Mutating a nanobody against a capsular biosynthesis protein

Target, a capsular biosynthesis protein (possibly one domain of it): MPQLTYCFDIDGTLCTNTEGDYEHAEPYPDVIAEVNRLFDDGHTIMLLSARGTTTGIDWRPATERQLAAWGVRYHVLHLGKPSADVYVDDKAINALTWRRDGFVSEAEALIMERKFSG

Starting nanobody, numbered sequentially rather than by an antibody scheme: QVQLQESGGGVVGPGGSLRLACAFSGRTSSIFIIAWFRQTPGEERDFVAAIGLSGGITSYGDFVEGRFTITRDNAKNTVNLQMNFLKPEDTADYYCAAIPRNDGGGYEMYWGQGTQVTVSS

Predicted starting complex, target first:
């Protein structure tokens, strides 16, 4: 299988969205297990988060501790994601739909088709 | 809304210590983080330290280098910043800020008036 680079949000994707109350964020074990499966299958796992973007607080050390405590496997954590109400991107999939649908190939099929069609 | 009042600033020599306090009041149930920033004239505010209101999460700016400790006192609605081994470059106005829950895509931070810390060589 071709290897992909996945870029995951944190709040609302790997854990509950606490609207900035990060100490009360609760991990989603099923999402984390799927992220770890992708990692173990040889995919590159990037994380991209808006934590601290608007406030100027440096949340990197605390975020790294949480990710370690939750057992998330990843290659790089990027902070500084612009904070937005809606993200529009041709490579994006909705995390809630992906989780609801059992992490099935529809999301992978979209990405594979775009990357390897032809 | 939320009101914040800093105290504890002053003048110390290099290597000295100060303890800043941020007293907050009002609708504190909408607040999840208290943070300290500092500012010198003509520059943008620098992040110093942050603490969740439950106290289970903290963060510090890189320049702190283990010299400062942020703590909270739930009984008094205060957050304290213990500053040790102060250097002349720590001279600044120190502000506390309260960060509310993100209720619709924007953060409106509540700021105190500031307290001056001067480290004279």
């Amino acid at each position: 299988m071709p290897q992909l680079t996945y870029c995951f949000d944190i709040d609302g994707t790997l854990c509950t969205n606490t609207e900035g109350d990060y100490e009360h964020a609760e991990p989603y074990p099923d999402v984390i297990a799927e992220v770890n499966r992708l990692f173990d299958d040889g995919h590159t796992i990037m994380l991209l988060s808006a934590r601290g973007t608007t406030t100027g607080i440096d949340w990197r050390p605390a975020t790294e501790r949480q990710l370690a405590a939750w057992g998330v496997r990843y290659h790089v954590l990027h902070l500084g994601k612009p904070s937005a109400d809606v993200y529009v991107d041709d490579k994006a999939i909705n995390a809630l739909t992906w989780r609801r649908d059992g992490f099935v190939s529809e999301a992978e099929a979209l990405i594979m088709e775009r990357k390897f069609s032809g | 809304q939320v009101q914040l009042q800093e105290s504890g600033g002053g003048v110390v020599g290099p290597g000295g210590s100060l303890r800043l306090a941020c007293a907050f009041s009002g609708r504190t149930s909408s607040i999840f983080i208290i943070a300290w920033f500092r500012q010198t004239p003509g520059e943008e505010r620098d992040f110093v330290a942050a603490i969740g209101l439950s106290g289970g999460i903290t963060s510090y700016g890189d320049f702190v280098e283990g010299r400062f400790t942020i703590t909270r006192d739930n009984a008094k609605n205060t957050v304290n910043l213990q500053m040790n081994f102060l250097k002349p470059e720590d001279t600044a106005d120190y502000y506390c800020a309260a960060i509310p829950r993100n209720d619709g895509g924007g953060y409106e931070m509540y700021w105190g008036q500031g307290t001056q810390v001067t480290v004279s060589s």

All structures and binding outcomes here are computed predictions, not measurements.

1. In terms of predicted binding, A50L is a large step backward from the starting design. The binder's A50, in CDR2, rests against I57 and W59 in a target loop, and with leucine the model finds no convincing way to dock the nanobody. Both side chains are hydrophobic, so the likely problem is size: a space that suits a methyl group may not take a branched chain.

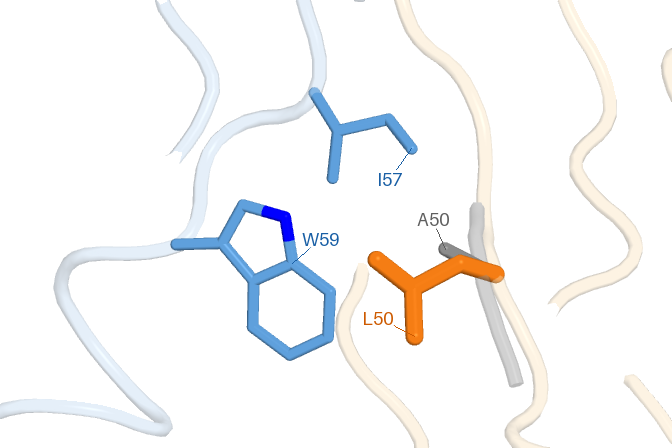
A50L beside target I57 and W59, with the old side chain in gray, the new one in orange and target residues in blue. Only one of the repeated predictions is pictured each time, with dashes for its possible hydrogen bonds; the text goes by what most predictions agree on, which may be fewer bonds.

2. The I33A+I57L+Y107M substitutions reduce predicted affinity for the target. In the starting design, binder I33 in CDR1 lies against target W59, binder I57 in CDR2 touches target Y22, E23, W59 and A62, and binder Y107 in CDR3 covers target T54 and T55. The mutant has no reliable bound structure. Shortening I33 could leave a gap beside the tryptophan, but the loss cannot be assigned to any one mutation.

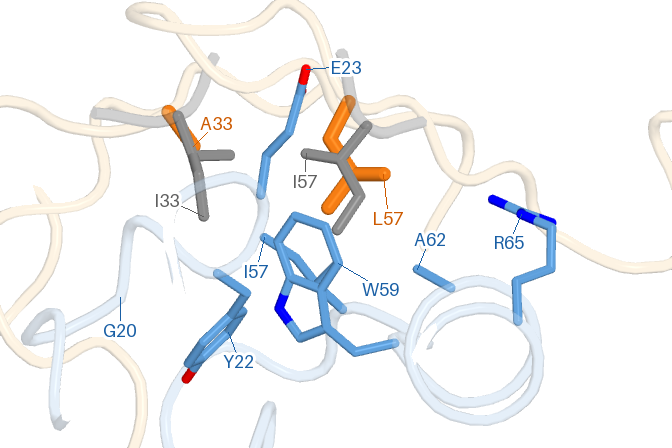
Binder mutations I57L and I33A near target Y22, E23, I57, W59 and A62.

3. Taken on its own, P100A appears to favor binding strongly in the prediction. The binder's P100, in CDR3, only grazes target E19, and alanine makes no lasting contact. The changes are in its neighbors: binder R101 gains a hydrogen bond to the backbone of target E19, and binder Y107 now leans on that residue. Meanwhile binder N102 loses its backbone hydrogen bond with E19, and binder I99 leaves target I57. This exchange does not obviously explain so large a gain, though removing proline's ring may let the loop settle more comfortably. P100A is carried forward as the best design so far.

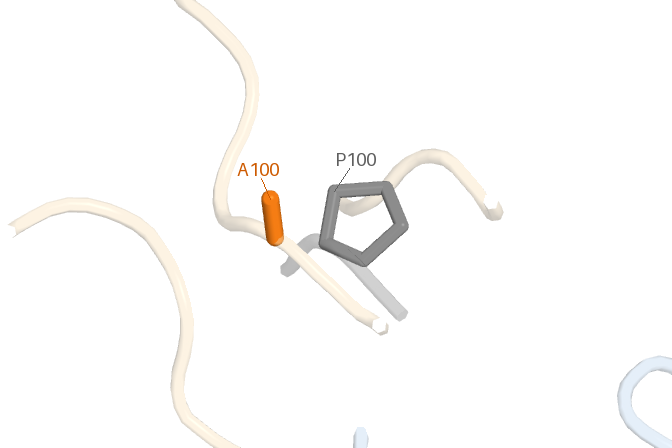
P100A, with no target residue near enough to be drawn.

4. Where G105Y is made, the binder's predicted affinity slips below that of the best design so far. This CDR3 glycine just brushes target E19, and the tyrosine finds no steady partner. Contacts do not account for the loss, but the loop may rely on glycine's backbone freedom.

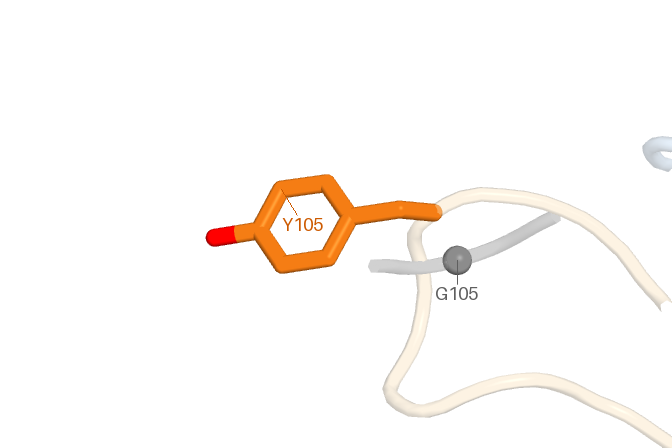
G105Y, with no target residue within drawing range.

5. The short version for F32S+G52K+T58I: likely much worse binding, according to the model. Before mutation, binder F32 in CDR1 lies over target G20 and D21. In CDR2, G52 sits at the fringe of target E23, and the backbone of T58 hydrogen-bonds to target R65. No dependable complex emerges for the mutant. Lysine might seem a good partner for E23, but it could crowd a spot occupied by glycine, while serine gives up an aromatic surface. These effects cannot be separated here.

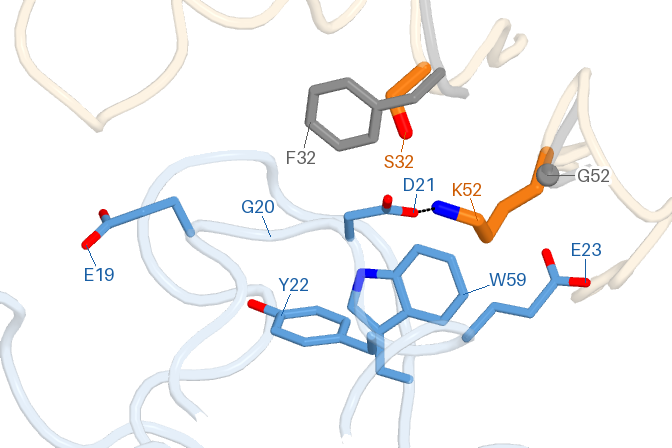
G52K and F32S near target E19 to E23 and W59.

6. For predicted binding, S59D falls far behind the best design so far. The binder's S59, in CDR2, hydrogen-bonds to the backbone of target D58 and nestles against target W59. Aspartate instead touches target P61 and A62, hydrogen-bonds to the A62 backbone and forms a salt bridge with target R65. The new contacts look attractive, but they replace the old ones. The inference is that a small hydroxyl group fitted against the target loop is worth more than this charge pair.

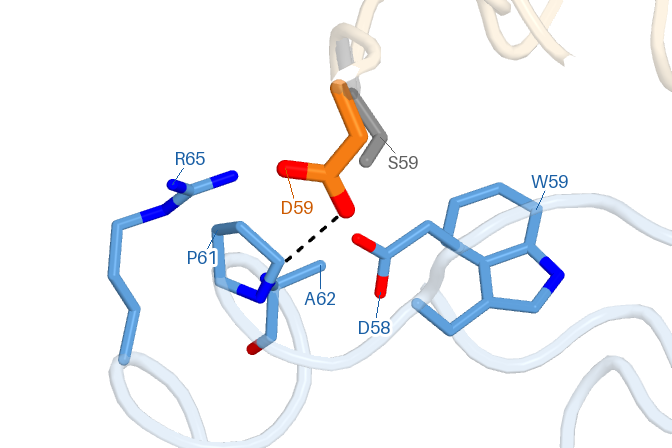
S59D among target D58, W59, P61, A62 and R65.

7. The S59Y substitution sharply reduces predicted affinity. Tyrosine keeps a hydroxyl but carries it much farther out, bonding to target E23 in place of the D58 backbone while its ring meets target W59 and A62. The backbones of binder G55 and I57 lose their hydrogen bonds to E23, and binder A50 parts from target I57. The ring seems to dislodge CDR2, again suggesting that this position needs to stay small.

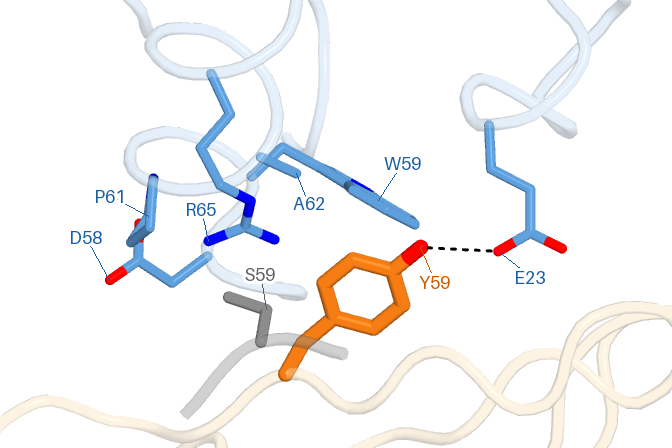
S59Y with target E23, D58, W59, A62 and R65.

8. Taken as a set, G55Y+I57M+Y107H appears to favor binding in the prediction. In CDR2, binder Y55 keeps the glycine's backbone hydrogen bond to target E23 and adds packing against E23 and H24. Binder M57 preserves the isoleucine's contacts with target E23, W59 and A62 and also reaches Y22 and Q66, plausibly because methionine is longer and more flexible. In CDR3, H107 trades the tyrosine's packing on target E19 and T55 for a hydrogen bond to the E19 backbone. Elsewhere, the backbones of binder L53 and S54 gain hydrogen bonds to E23 and binder A50 gains contact with target W59, while binder R101 lets go of target T18 and E19. A closer CDR2 fit is a reasonable explanation, though no single mutation can take the credit. All three join P100A in the best design so far.

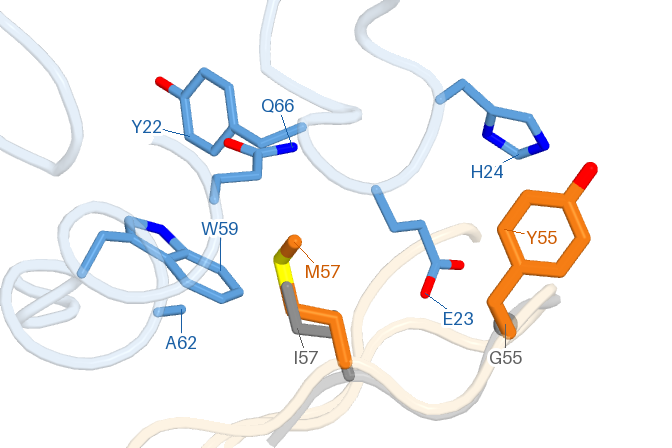
Binder mutations I57M and G55Y against target Y22, E23, H24, W59, A62 and Q66.

9. With A50L+Y55H+G105S, predicted affinity drops steeply. Binder H55 makes the same kinds of contact with target E23 and H24 as tyrosine, and S105, like glycine, hardly meets target E19. Binder L50, however, keeps target W59 but loses target I57. Binder S54 also loses its hydrogen bond to H24, and M57 withdraws from target Y22 and Q66. A50L is the main suspect, since it was very costly alone in mutant 1.

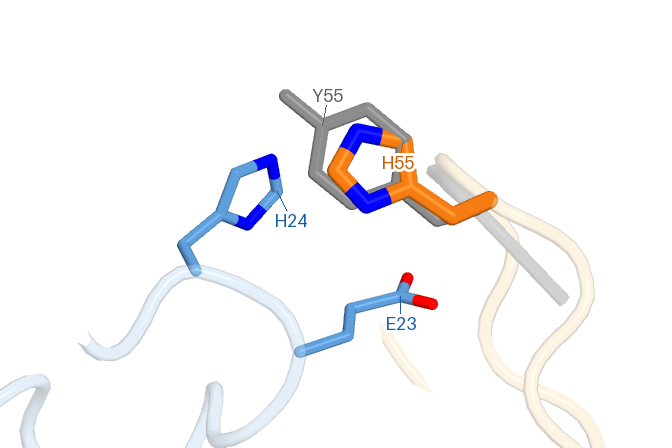
Y55H next to target E23 and H24.

10. The short version for F32M+A35G+M57P: the model expects much weaker binding. Binder F32 covers target G20 and D21, A35 in CDR1 touches target I57, and M57 spans target Y22, E23, W59, A62 and Q66. The mutant cannot be placed with confidence. Proline lacks both methionine's reach and the backbone NH needed to donate a hydrogen bond to E23, so it is a plausible cause, although the lost ring at 32 and methyl group at 35 may also matter.

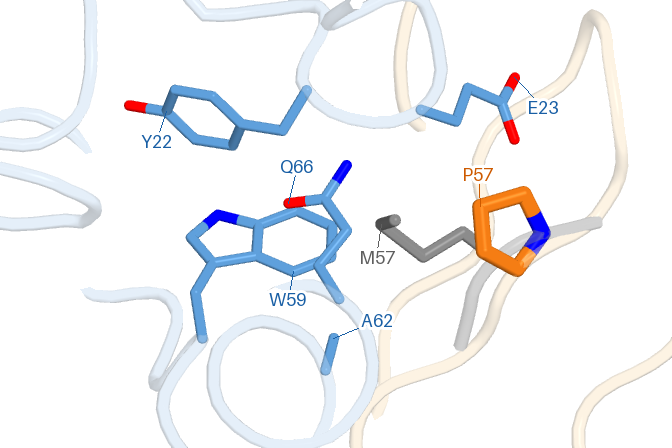
M57P, laid onto the earlier design's pose, with target Y22, E23, W59, A62 and Q66.

11. In terms of predicted binding, S59R is a major setback from the best design so far. Arginine replaces the serine that fits against target D58 and W59, and no credible docking results. The nearby negative charge of D58 does not rescue it. Acidic, aromatic and basic replacements have now all fared badly, and all are larger than serine.

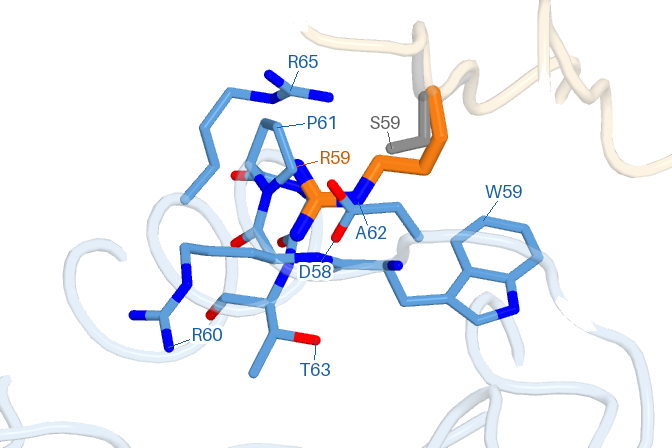
S59R, overlaid on the earlier design's pose, near target D58 to T63 and R65.

12. The L53I substitution is roughly neutral with respect to predicted affinity. This CDR2 residue hydrogen-bonds to target E23 through its backbone, which isoleucine does too, so the side chain's branching probably matters little. Binder M57 loses touch with target Q66 at no evident cost. The best design so far keeps L53.

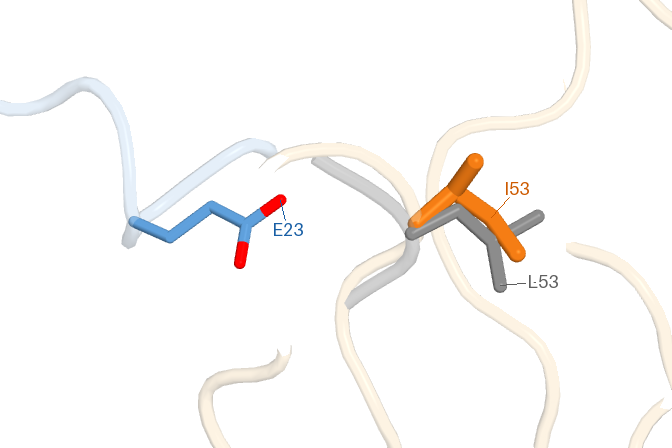
L53I beside target E23.

13. Taken together, G52R+S54N+G56D appears to disfavor binding strongly in the prediction. All three positions lie in the CDR2 turn around target E23: binder G52 skims it, the backbones of S54 and G56 hydrogen-bond to it, and S54 also bonds to target H24. The mutant's placement is uncertain. Replacing the glycines may distort the turn, and aspartate would bring negative charge close to E23, but neither idea is tested separately.

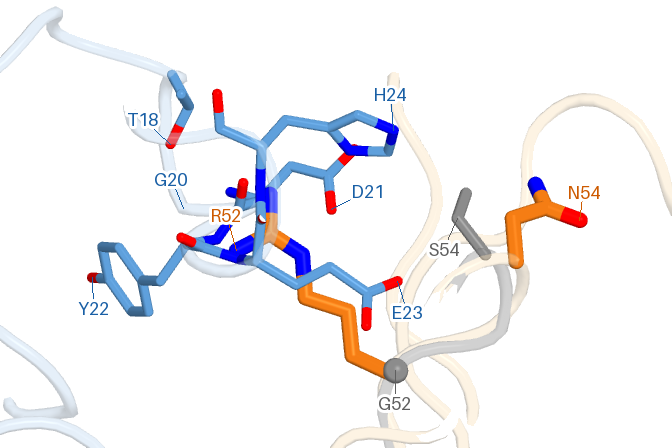
G52R and S54N, laid onto the earlier design's pose, near target T18 and G20 to H24.

14. Where A50L+Y55A+I99Y is introduced, computed affinity falls a long way. Binder A50 and I99 both contact target I57, with A50 also meeting target W59 and I99 meeting target T55. Enlarging both may overfill this patch, while Y55A removes the ring lying on target E23 and H24. There is no trustworthy complex to inspect, and A50L alone could account for the result.

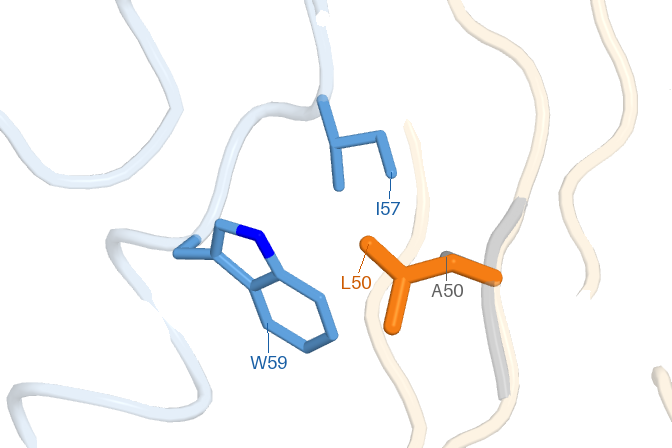
A50L, overlaid on the earlier design's pose, with target I57 and W59.

15. The short version for F32N: likely worse binding, by prediction. Binder F32 covers both target G20 and D21, whereas asparagine touches only D21. Binder R101 also loses its salt bridge to D21, I99 loses target T55, and M57 loses target Q66. The ring probably supplies a broad packing surface and helps position neighboring CDR3, which a small polar group would do less well.

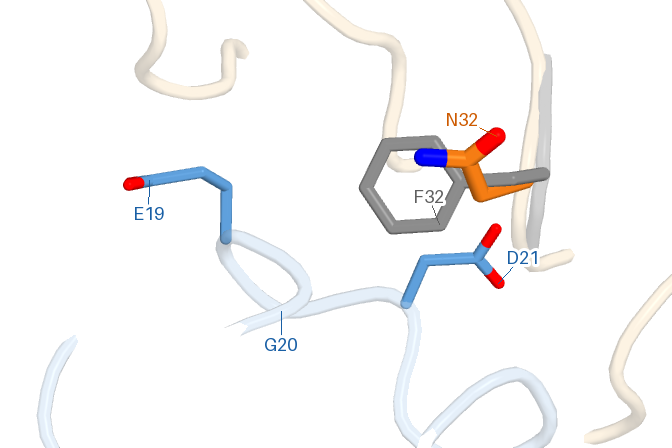
F32N beside target E19, G20 and D21.

16. As for modelled binding, G56R+T58Y+M109F ranks far below the best design so far. Binder R56 and Y58 retain their backbone hydrogen bonds to target E23 and R65 respectively, and Y58 adds packing on R65. In CDR3, F109 rests on target T55 as methionine did, and H107 gains packing on target E19. However, binder S54 swaps its hydrogen bond to target H24 for one to E23, and Y55 loses both its backbone bond and its packing with E23. A disturbed CDR2 turn may outweigh the additions, though the responsible mutation is unclear.

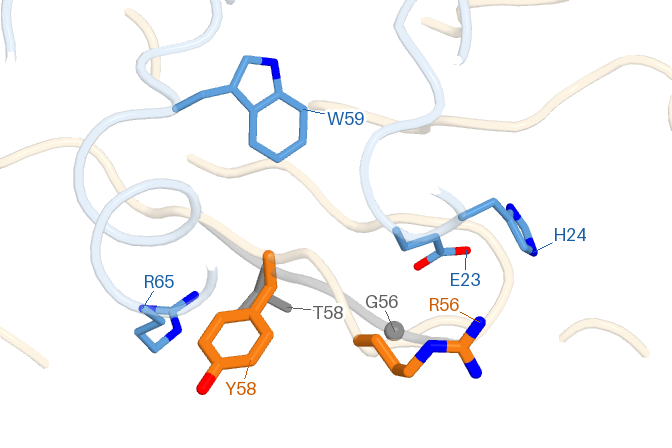
T58Y and G56R near target E23, H24, W59 and R65.

The best design overall is mutant 8, which carries G55Y+I57M+P100A+Y107H. It is predicted to bind far better than the starting nanobody, with a confidently modelled interface.

Final sequence: QVQLQESGGGVVGPGGSLRLACAFSGRTSSIFIIAWFRQTPGEERDFVAAIGLSYGMTSYGDFVEGRFTITRDNAKNTVNLQMNFLKPEDTADYYCAAIARNDGGGHEMYWGQGTQVTVSS

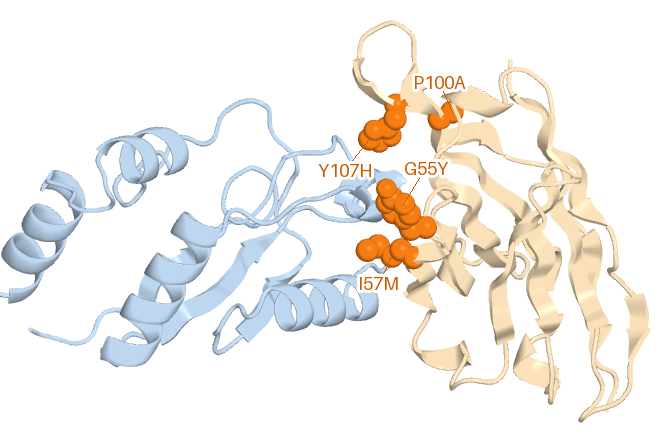
The final complex, with the target in pale blue, the binder in pale orange and the side chains that differ from the start as orange spheres.

Against this target, the predictions favor a CDR2 turn whose backbone, from binder position 53 to 57, wraps the helical residue E23 in hydrogen bonds. The favored turn has glycines at 52 and 56, serine at 54 to bond with target H24, an aromatic tyrosine at 55 and a flexible, hydrophobic methionine at 57, although these were changed only in combinations. Position 53 accepts leucine or isoleucine.

The target loop containing I57, D58 and W59 appears to want a close, mostly hydrophobic fit. Binder I33, A35, I99 and framework residues F37 and F47 line it, and the clearest preferences are for small side chains: alanine at 50 and serine at 59. Near target E19 to D21, the predictions favor a phenylalanine ring at binder 32, with R101 pairing with D21 and H107 bonding to the E19 backbone. The rest of CDR3 does best with alanine in place of proline at 100 and with glycine kept at 105.

The predictions argue against enlarging binder positions 50 and 59, putting a small polar residue at 32, or adding a ring at 105. They also give little reason to accept a new salt bridge or aromatic contact that comes at the cost of the hydrogen bonds to target E23 and the D58 backbone.